# Substitutions in a minibinder against heme chaperone HemW

The target was the heme chaperone HemW.

Target sequence: MHFYIHIPFCESKCNYCAFTSLKKNDYEKAYFKALKEDIVFQLKQFNIQSNQIKTLFIGGGTPSCVNAYNYEDIFKILYPLLDKNVEISCEANPNSATLNWLKNMKNLGVNRISFGVQSFHPKKLHFLGRIHNQEMIIKTLENANKVGFKNINLDLIYDTKLDNKKMLEFELLHLKQIKDLITHLSAYNLTIESNTAFAKKEHFKKNAPNLMKFFIKQLLELDFFQYEISNFSKTKAQICKHNLAYWQGKNYLACGLSAVGFYENKRFYTAKNLKNYIENPTFRSIEQLSSKDLNLEHLFLGLRSIVGIDETKLNQWQKDKINILLKEKKLFYKNKRYFNPNFLISDELALYLSS

Starting binder sequence: GLEKIMKGLSPKKKFDSSYHFLKTYLRLSDIPGWQKNDNFMIAFLKFGLKQAEKVDPSLIEEMLDDLIDAFKFANQVMSNEAKRQKDIYFN

Modelled complex:
Amino acid sequence: MHFYIHIPFCESKCNYCAFTSLKKNDYEKAYFKALKEDIVFQLKQFNIQSNQIKTLFIGGGTPSCVNAYNYEDIFKILYPLLDKNVEISCEANPNSATLNWLKNMKNLGVNRISFGVQSFHPKKLHFLGRIHNQEMIIKTLENANKVGFKNINLDLIYDTKLDNKKMLEFELLHLKQIKDLITHLSAYNLTIESNTAFAKKEHFKKNAPNLMKFFIKQLLELDFFQYEISNFSKTKAQICKHNLAYWQGKNYLACGLSAVGFYENKRFYTAKNLKNYIENPTFRSIEQLSSKDLNLEHLFLGLRSIVGIDETKLNQWQKDKINILLKEKKLFYKNKRYFNPNFLISDELALYLSS
Amino acid sequence: GLEKIMKGLSPKKKFDSSYHFLKTYLRLSDIPGWQKNDNFMIAFLKFGLKQAEKVDPSLIEEMLDDLIDAFKFANQVMSNEAKRQKDIYFN
């Protein structure tokens, strides 16, 4: 079983963040009480046994903007249910991930840290509403290494209106300087949500496939291998197991505001309103998935990653179309699975096979 | 393009596949770190609407209203495009 926990709080409202600013922490205590109730209920509801949790991911707004002691009761509940080799990831920002916070989170059992760097460039950081700089980034990465984290991720955004070849070359230059301080890299598009400052400025994105192709090529030349469309690691041992589980179509629990779970043929949605979540944290809106839904999800998830698609999950119509794709070298076959060598065309391939 | 990918399908099948594909894409866009493909999805939305015109024009408003609501929190670019298409068809 895989488990996602959402922490909705931020020190400041990010221009690209879909989440409501919660600078007034009056709800912080109430949220963690509700979150604990939700976790206990969901663990019982899905009959989670000893050692069954393979990955835990604490994400959301900025988990590092709340004191580490807020996580103590949650970890106490989870400890008997964690697998011996559990991956425990936590998201953090350079400006709030202090040495002491990192030490306390490691002592709780966090063994993978993910930093929301987004850019090394001062103008791009300002555009994104980020309050950190290059010096703070380097210091935070050094502190994480000093504390003893062996799996360290860095997030970058590549498709803002400020992005061009020169901007990405600047990012790559600074990434090269710190590449030995990290083990994993995420490169993703800017997300625009209806409740963010960017929602009224739809021209903040730059949809440039050639720019993404250039950036991916340069990341590979820095000895990061791509295991799915957004994520790169230095070694197979440093693949994010939690993220890989999404692409494998594995079951996952999710707790916290605006969280999404998946079990067999159902999607589970938590409340999107903070007051509603606090008052009734165990509430779920449930979507039932058909076999047709699950087939298309399998195509989307497998074709965007090194996971590939399982031949036993394909109907004869899809297998006939795959023979054409194999001839055109758009897929290859190995060990009863079909693999996509070019993640940039994954959606086109999924459409072709599902049509 | 899209005509080549869906070659040999009836307008009804093209519409049904387009709608199902867009809804599935939306469902999965809640995955943390999901890479968006907005240019492709906008072109695909327009393609599906042209198929709805051939099959049953009353499906256009239903599809657009469903997608506007569904994308409202997950993808503002796609929600705004669906609103623009609704204005084109009904204004």

All structures and effects on binding described here came from computational prediction, so they are plausible estimates and not measurements.

## 1. F21→W

The first variant carried F21→W in the binder's second helix, and predicted binding was essentially unchanged. F21 had rested against a hydrophobic patch formed by target residues L296, F300, A350 and L351. Tryptophan kept F300 and L351 but traded L296 and A350 for D347, donating a hydrogen bond to its backbone.

Nearby contacts shifted too. For example, binder Y25 now touched target D347, while binder N37 lost its hydrogen bond to that residue. The patch apparently accepted a larger aromatic ring, with gains and losses roughly balanced. The starting sequence remained the working design.

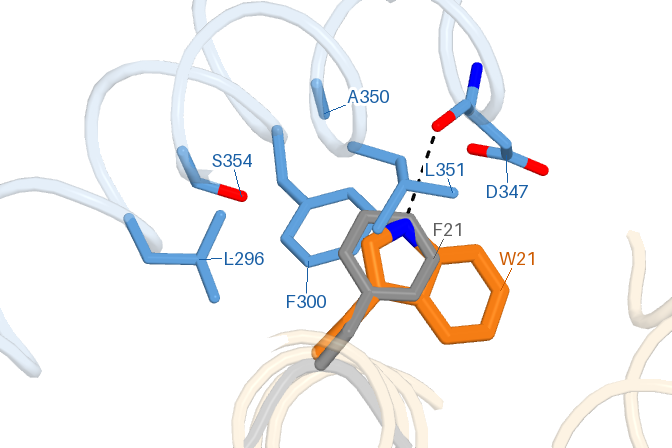
F21→W with the old side chain in gray, the new one in orange, and target residues L296, F300, D347, A350, L351 and S354 in blue. Only one of the repeated predictions is pictured each time, with dashes for its possible hydrogen bonds; the text counts only contacts that most of the models share.

## 2. D30→T

The substitution D30→T, at the end of the binder's second helix, improved predicted binding. Both aspartate and threonine lay against target V260. A carboxylate is costly to shield from water beside a nonpolar side chain, whereas threonine is neutral and offers a methyl group, so the new residue was probably a better partner for valine.

In the adjoining binder loop, P32 gained a contact with target Y4, and G33 lost a backbone hydrogen bond to target S230. Some of the benefit may therefore have come from the loop settling differently. T30 became part of the working design.

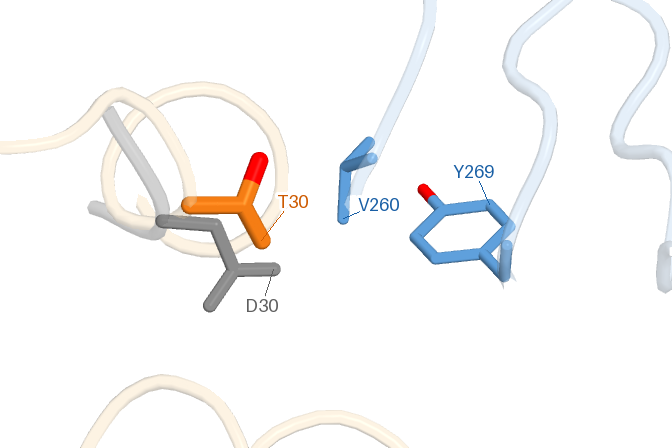
D30→T beside target residues V260 and Y269.

## 3. F44→L

With F44→L in the binder's third helix, predicted binding improved over the working design. Leucine touched target L351, as phenylalanine had. Contacts also appeared elsewhere, between binder F40 and target L351 and between binder S17 and target S355.

One plausible reading is that the rigid ring took up more room than this site favored, and that a smaller side chain let neighboring residues approach the target. The substitution was kept, giving a working design with both T30 and L44.

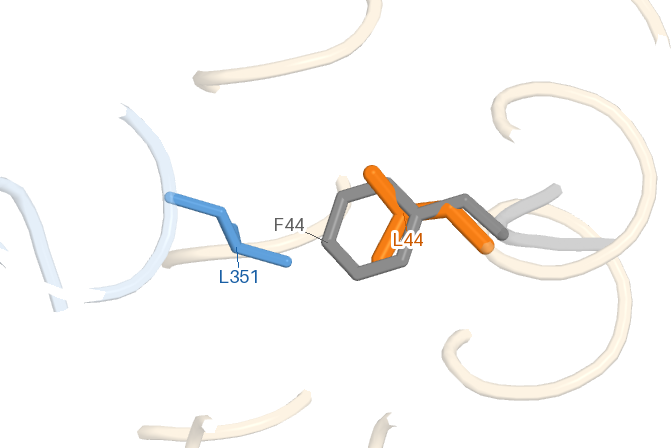
F44→L beside target residue L351.

## 4. G33→I

Introducing G33→I into the loop between the binder's second and third helices left predicted binding about the same. Glycine had only grazed target Y188 and S230, whereas isoleucine reached target N243, Y246 and W247.

Placing a hydrocarbon side chain against aromatic rings is often favorable, but here the added contacts brought no clear benefit. A β-branched residue restricts the backbone far more than glycine does, and that cost may have offset the packing. The working design kept G33.

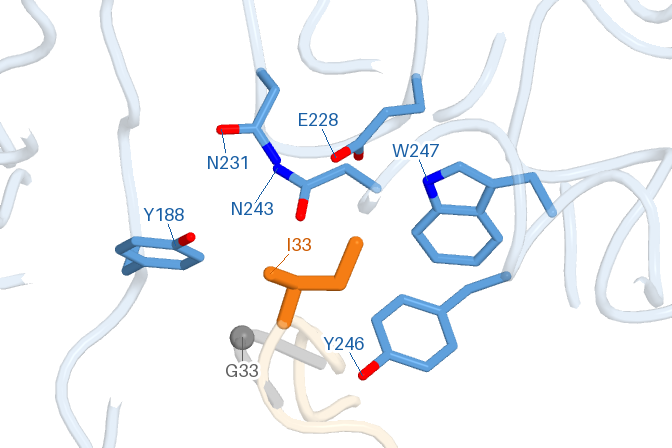
G33→I among target residues including Y188, N243, Y246 and W247.

## 5. F73→Y

Predicted binding held steady after F73→Y in the binder's fourth helix. Either ring lay against target K272, whose long, positively charged side chain is a reasonable partner for an aromatic group. The hydroxyl of tyrosine formed no new hydrogen bond with the target, so the two residues seemed to do the same job. F73 was retained.

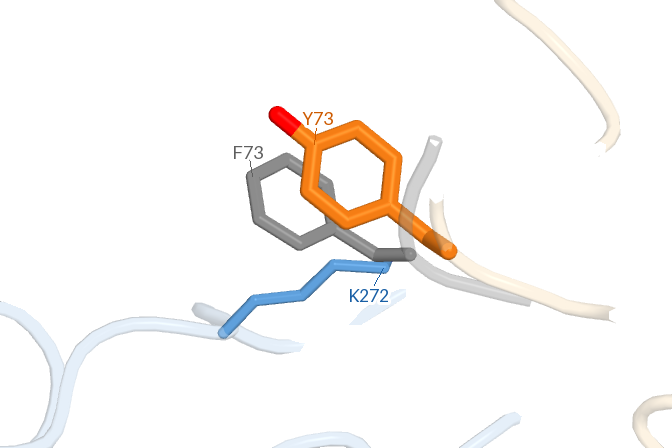
F73→Y beside target residue K272.

## 6. K36→T

The variant with K36→T, in the loop after the binder's second helix, showed no appreciable change in predicted binding. K36 had bonded to target N189 through its backbone. Threonine preserved that hydrogen bond and added side-chain bonds to target N189 and K205, while binder N39 came into contact with target N207.

New hydrogen bonds at an interface generally replace bonds to water, which may explain why these brought so little. The substitution was not carried forward.

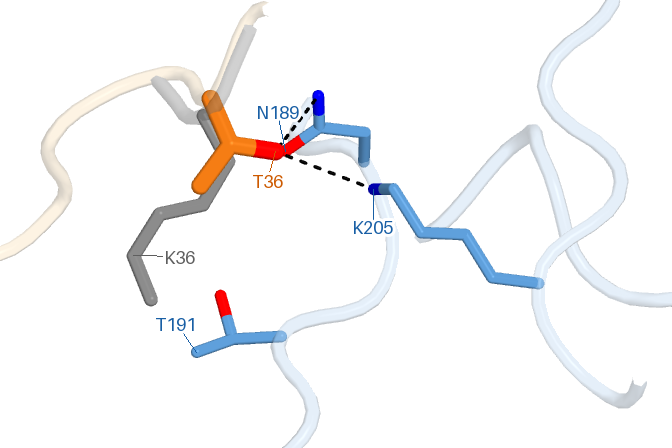
K36→T with target residues N189, T191 and K205.

## 7. L44→A

Shortening binder position 44 further, with L44→A, left predicted binding level with that of the working design. Alanine lost leucine's contact with target L351 and made no lasting contact of its own. Binder W34 also ceased to touch target F300.

This result qualified the interpretation of variant 3. Since alanine served about as well as leucine, direct packing from this position seemed dispensable, and the earlier gain more likely came from removing phenylalanine's bulk. L44 stayed in the working design.

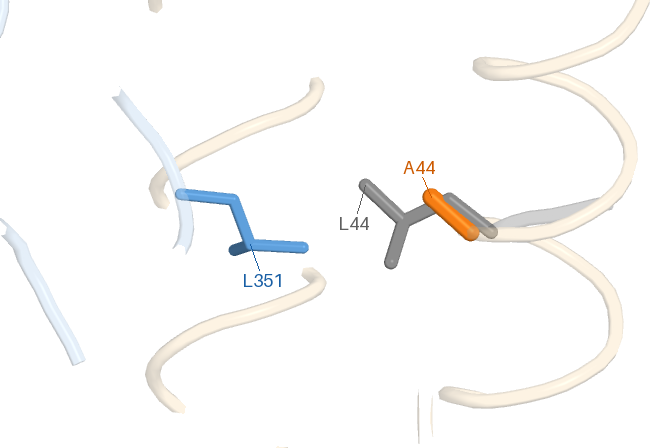
L44→A beside target residue L351.

## 8. S17→T

In the binder's second helix, S17→T was neutral for predicted binding. Serine and threonine both touched S355, the last residue of the target sequence. Threonine retains the hydroxyl and adds a methyl group, which evidently fitted but found no further partner. The working design kept serine.

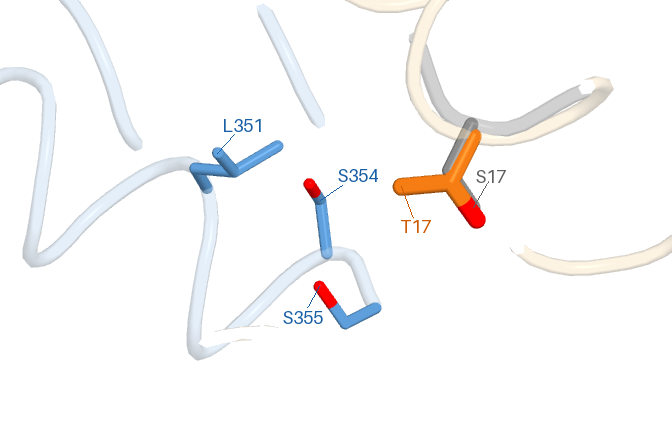
S17→T with target residues L351, S354 and S355.

## 9. R27→V

The substitution R27→V, also in the binder's second helix, made little difference to predicted binding. Arginine had formed salt bridges with target E287 and E297 and had lain against L289, D293 and R267. Valine retained only the contact with R267.

The loss of salt bridges might have been expected to hurt. However, binder R27 also held its positive charge close to that of target R267, and valine removed this repulsion along with the attractions. The effects may have roughly cancelled. R27 was left in place.

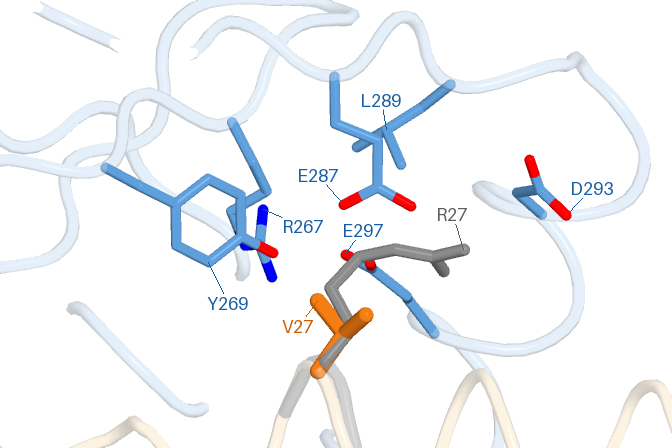
R27→V among target residues R267, Y269, E287, L289, D293 and E297.

## 10. P32→M

Predicted binding was essentially unaltered by P32→M in the loop after the binder's second helix. Proline had contacted target Y4 and Y246, and methionine kept both while extending to target F57.

Methionine suits aromatic surroundings, but it is flexible, whereas proline holds the backbone in a narrow range of shapes. The extra reach may have been paid for by a less well ordered loop. P32 remained.

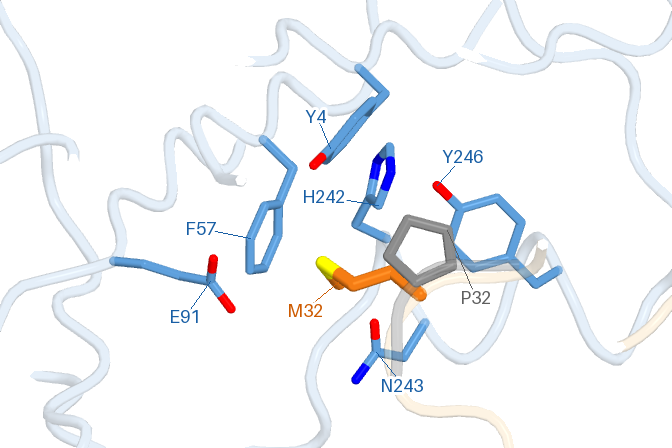
P32→M among target residues including Y4, F57 and Y246.

## 11. F73→D

Placing a negative charge in the binder's fourth helix with F73→D produced no clear change in predicted binding. Phenylalanine had rested against target K272, but the shorter aspartate scarcely reached it and formed no salt bridge despite the opposite charge.

Together with variant 5, this suggested that position 73 contributed little, since both aromatic and acidic side chains were tolerated. The working design kept F73.

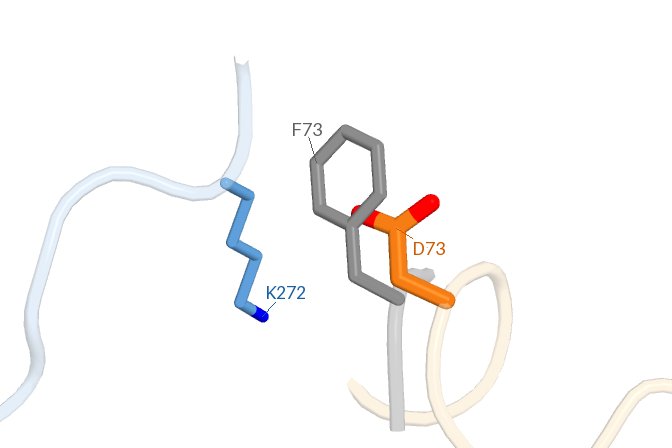
F73→D beside target residue K272.

## 12. W34→Y

After W34→Y in the loop between the binder's second and third helices, predicted binding stayed much the same. Tryptophan had touched target W247, F300 and R304. Tyrosine kept W247 and R304 but lost F300. Meanwhile, binder I31 gained a contact with target W247, and binder Q35 lost its backbone hydrogen bond to target R304.

A smaller aromatic ring seemed sufficient here, perhaps helped by the added packing of I31. The substitution was not adopted.

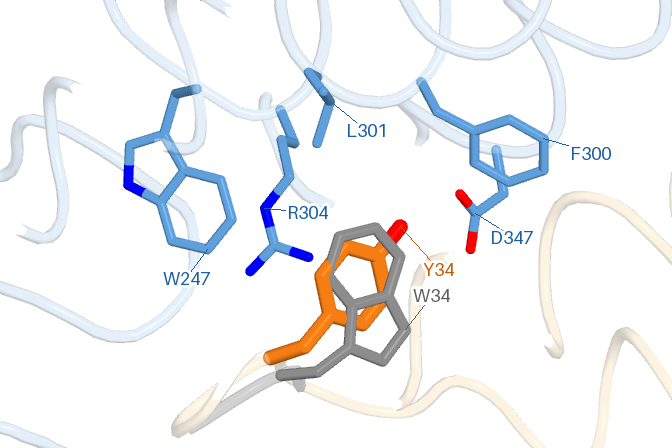
W34→Y with target residues W247, F300, L301, R304 and D347.

## 13. F21→N

The substitution F21→N in the binder's second helix reduced predicted binding. In the working design, phenylalanine contacted target L296, F300, D347, A350 and L351. Asparagine still touched L296, F300 and L351 but lost D347 and A350, and binder W34 lost its contact with target F300. New hydrogen bonds from binder N21 to target S354 and from binder S17 to target S355 did not make up the difference.

A small polar amide probably covered this largely nonpolar patch poorly and was costly to withdraw from water. The tolerance of tryptophan in variant 1 was consistent with a need for a large hydrophobic side chain. F21 was retained.

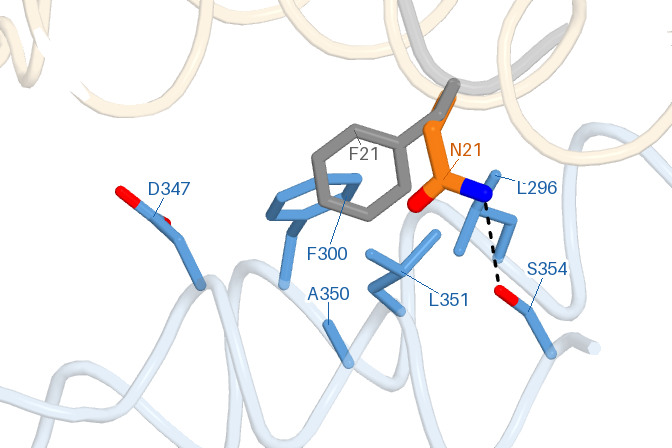
F21→N among target residues L296, F300, D347, A350, L351 and S354.

## 14. L9→H

The variant carrying L9→H, in the loop after the binder's first helix, roughly matched the working design in predicted binding. Histidine touched target S355 just as leucine had. A small polar residue at the end of a chain offers little hydrophobic surface, so leucine probably had no special advantage there. The working design kept L9.

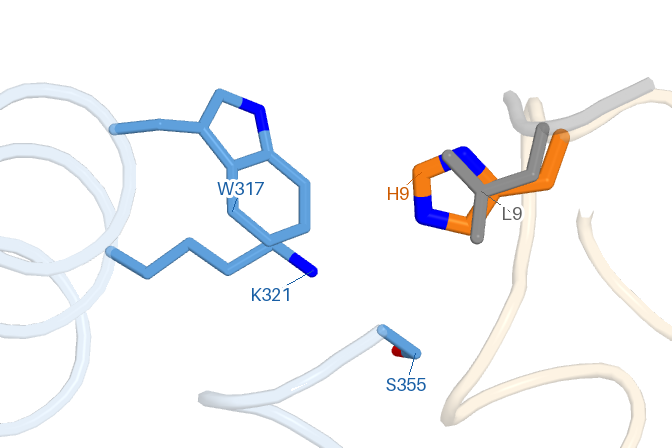
L9→H with target residues W317, K321 and S355.

## 15. Q35→S

Predicted binding was unchanged by Q35→S in the loop after the binder's second helix. Glutamine's side chain had formed hydrogen bonds with the backbone of target A187 and N189. The shorter serine bonded to target S230 instead, while keeping the contact with target I229 and the hydrogen bond from its own backbone to target R304. Farther away, binder Q76 lost contact with target E193.

Either one polar interaction had replaced the others, or the side-chain bonds mattered little. Q35 stayed.

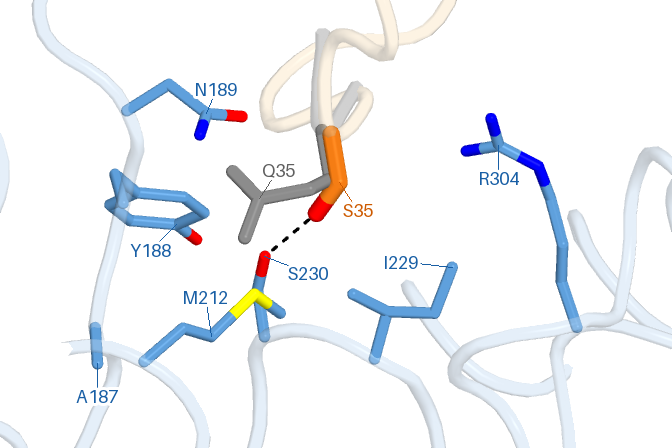
Q35→S among target residues including A187, N189, I229, S230 and R304.

## 16. Q35→G

Removing the same binder side chain altogether, with Q35→G, also left predicted binding about where it was. Glycine kept only the backbone hydrogen bond to target R304. The contacts with target A187, N189 and I229 disappeared, as did that between binder Q76 and target E193.

Because glycine has no side chain with which to compensate, the simpler inference was that the side chain at position 35 added little overall. The backbone bond persisted with glutamine, serine and glycine, although its loss in variant 12 suggested that it was not essential either. The working design was left as it stood.

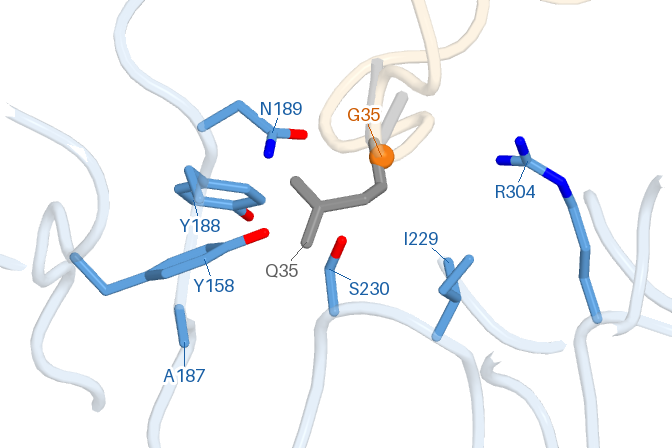
Q35→G among target residues including A187, N189, I229, S230 and R304.

## The final design and what HemW favors

The best design overall was variant 3, which combined D30→T and F44→L. Its predicted binding was greatly improved over that of the starting design, and its interface was modelled with confidence.

Final binder sequence: GLEKIMKGLSPKKKFDSSYHFLKTYLRLSTIPGWQKNDNFMIALLKFGLKQAEKVDPSLIEEMLDDLIDAFKFANQVMSNEAKRQKDIYFN

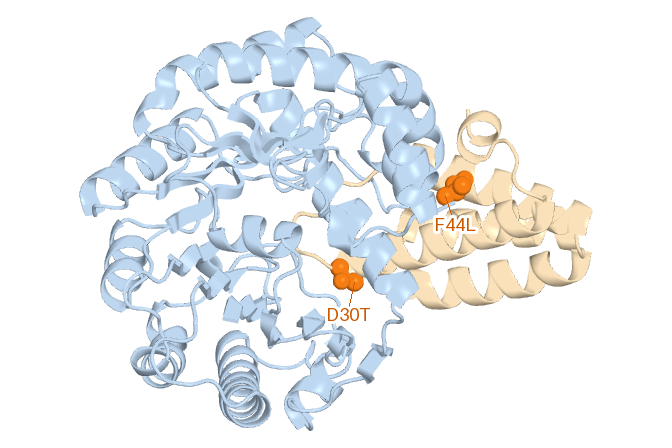
The final complex, with HemW in pale blue, the binder in pale orange, and the substituted side chains T30 and L44 as orange spheres.

The predictions favored a large hydrophobic side chain, phenylalanine or tryptophan, at binder position 21, facing the target patch around F300 and L351. Binder I5, T24, Y25, L28 and F40 extended the packing on this surface, although they were never varied and their individual importance was untested. At position 34, either tryptophan or tyrosine served against target W247 and R304. Neutral threonine was preferred at position 30, beside target V260, and a smaller aliphatic residue at position 44, where leucine and alanine performed alike.

The choices to avoid, according to the predictions, were a small polar residue such as asparagine at position 21, aspartate at position 30 and a bulky phenylalanine at position 44. Binder positions 9, 17, 27, 32, 33, 35, 36 and 73 tolerated the substitutions tried, and extra packing or hydrogen bonds there brought no clear gain. Predicted binding to HemW appeared to depend more on matching size and polarity at a few nonpolar sites than on accumulating contacts.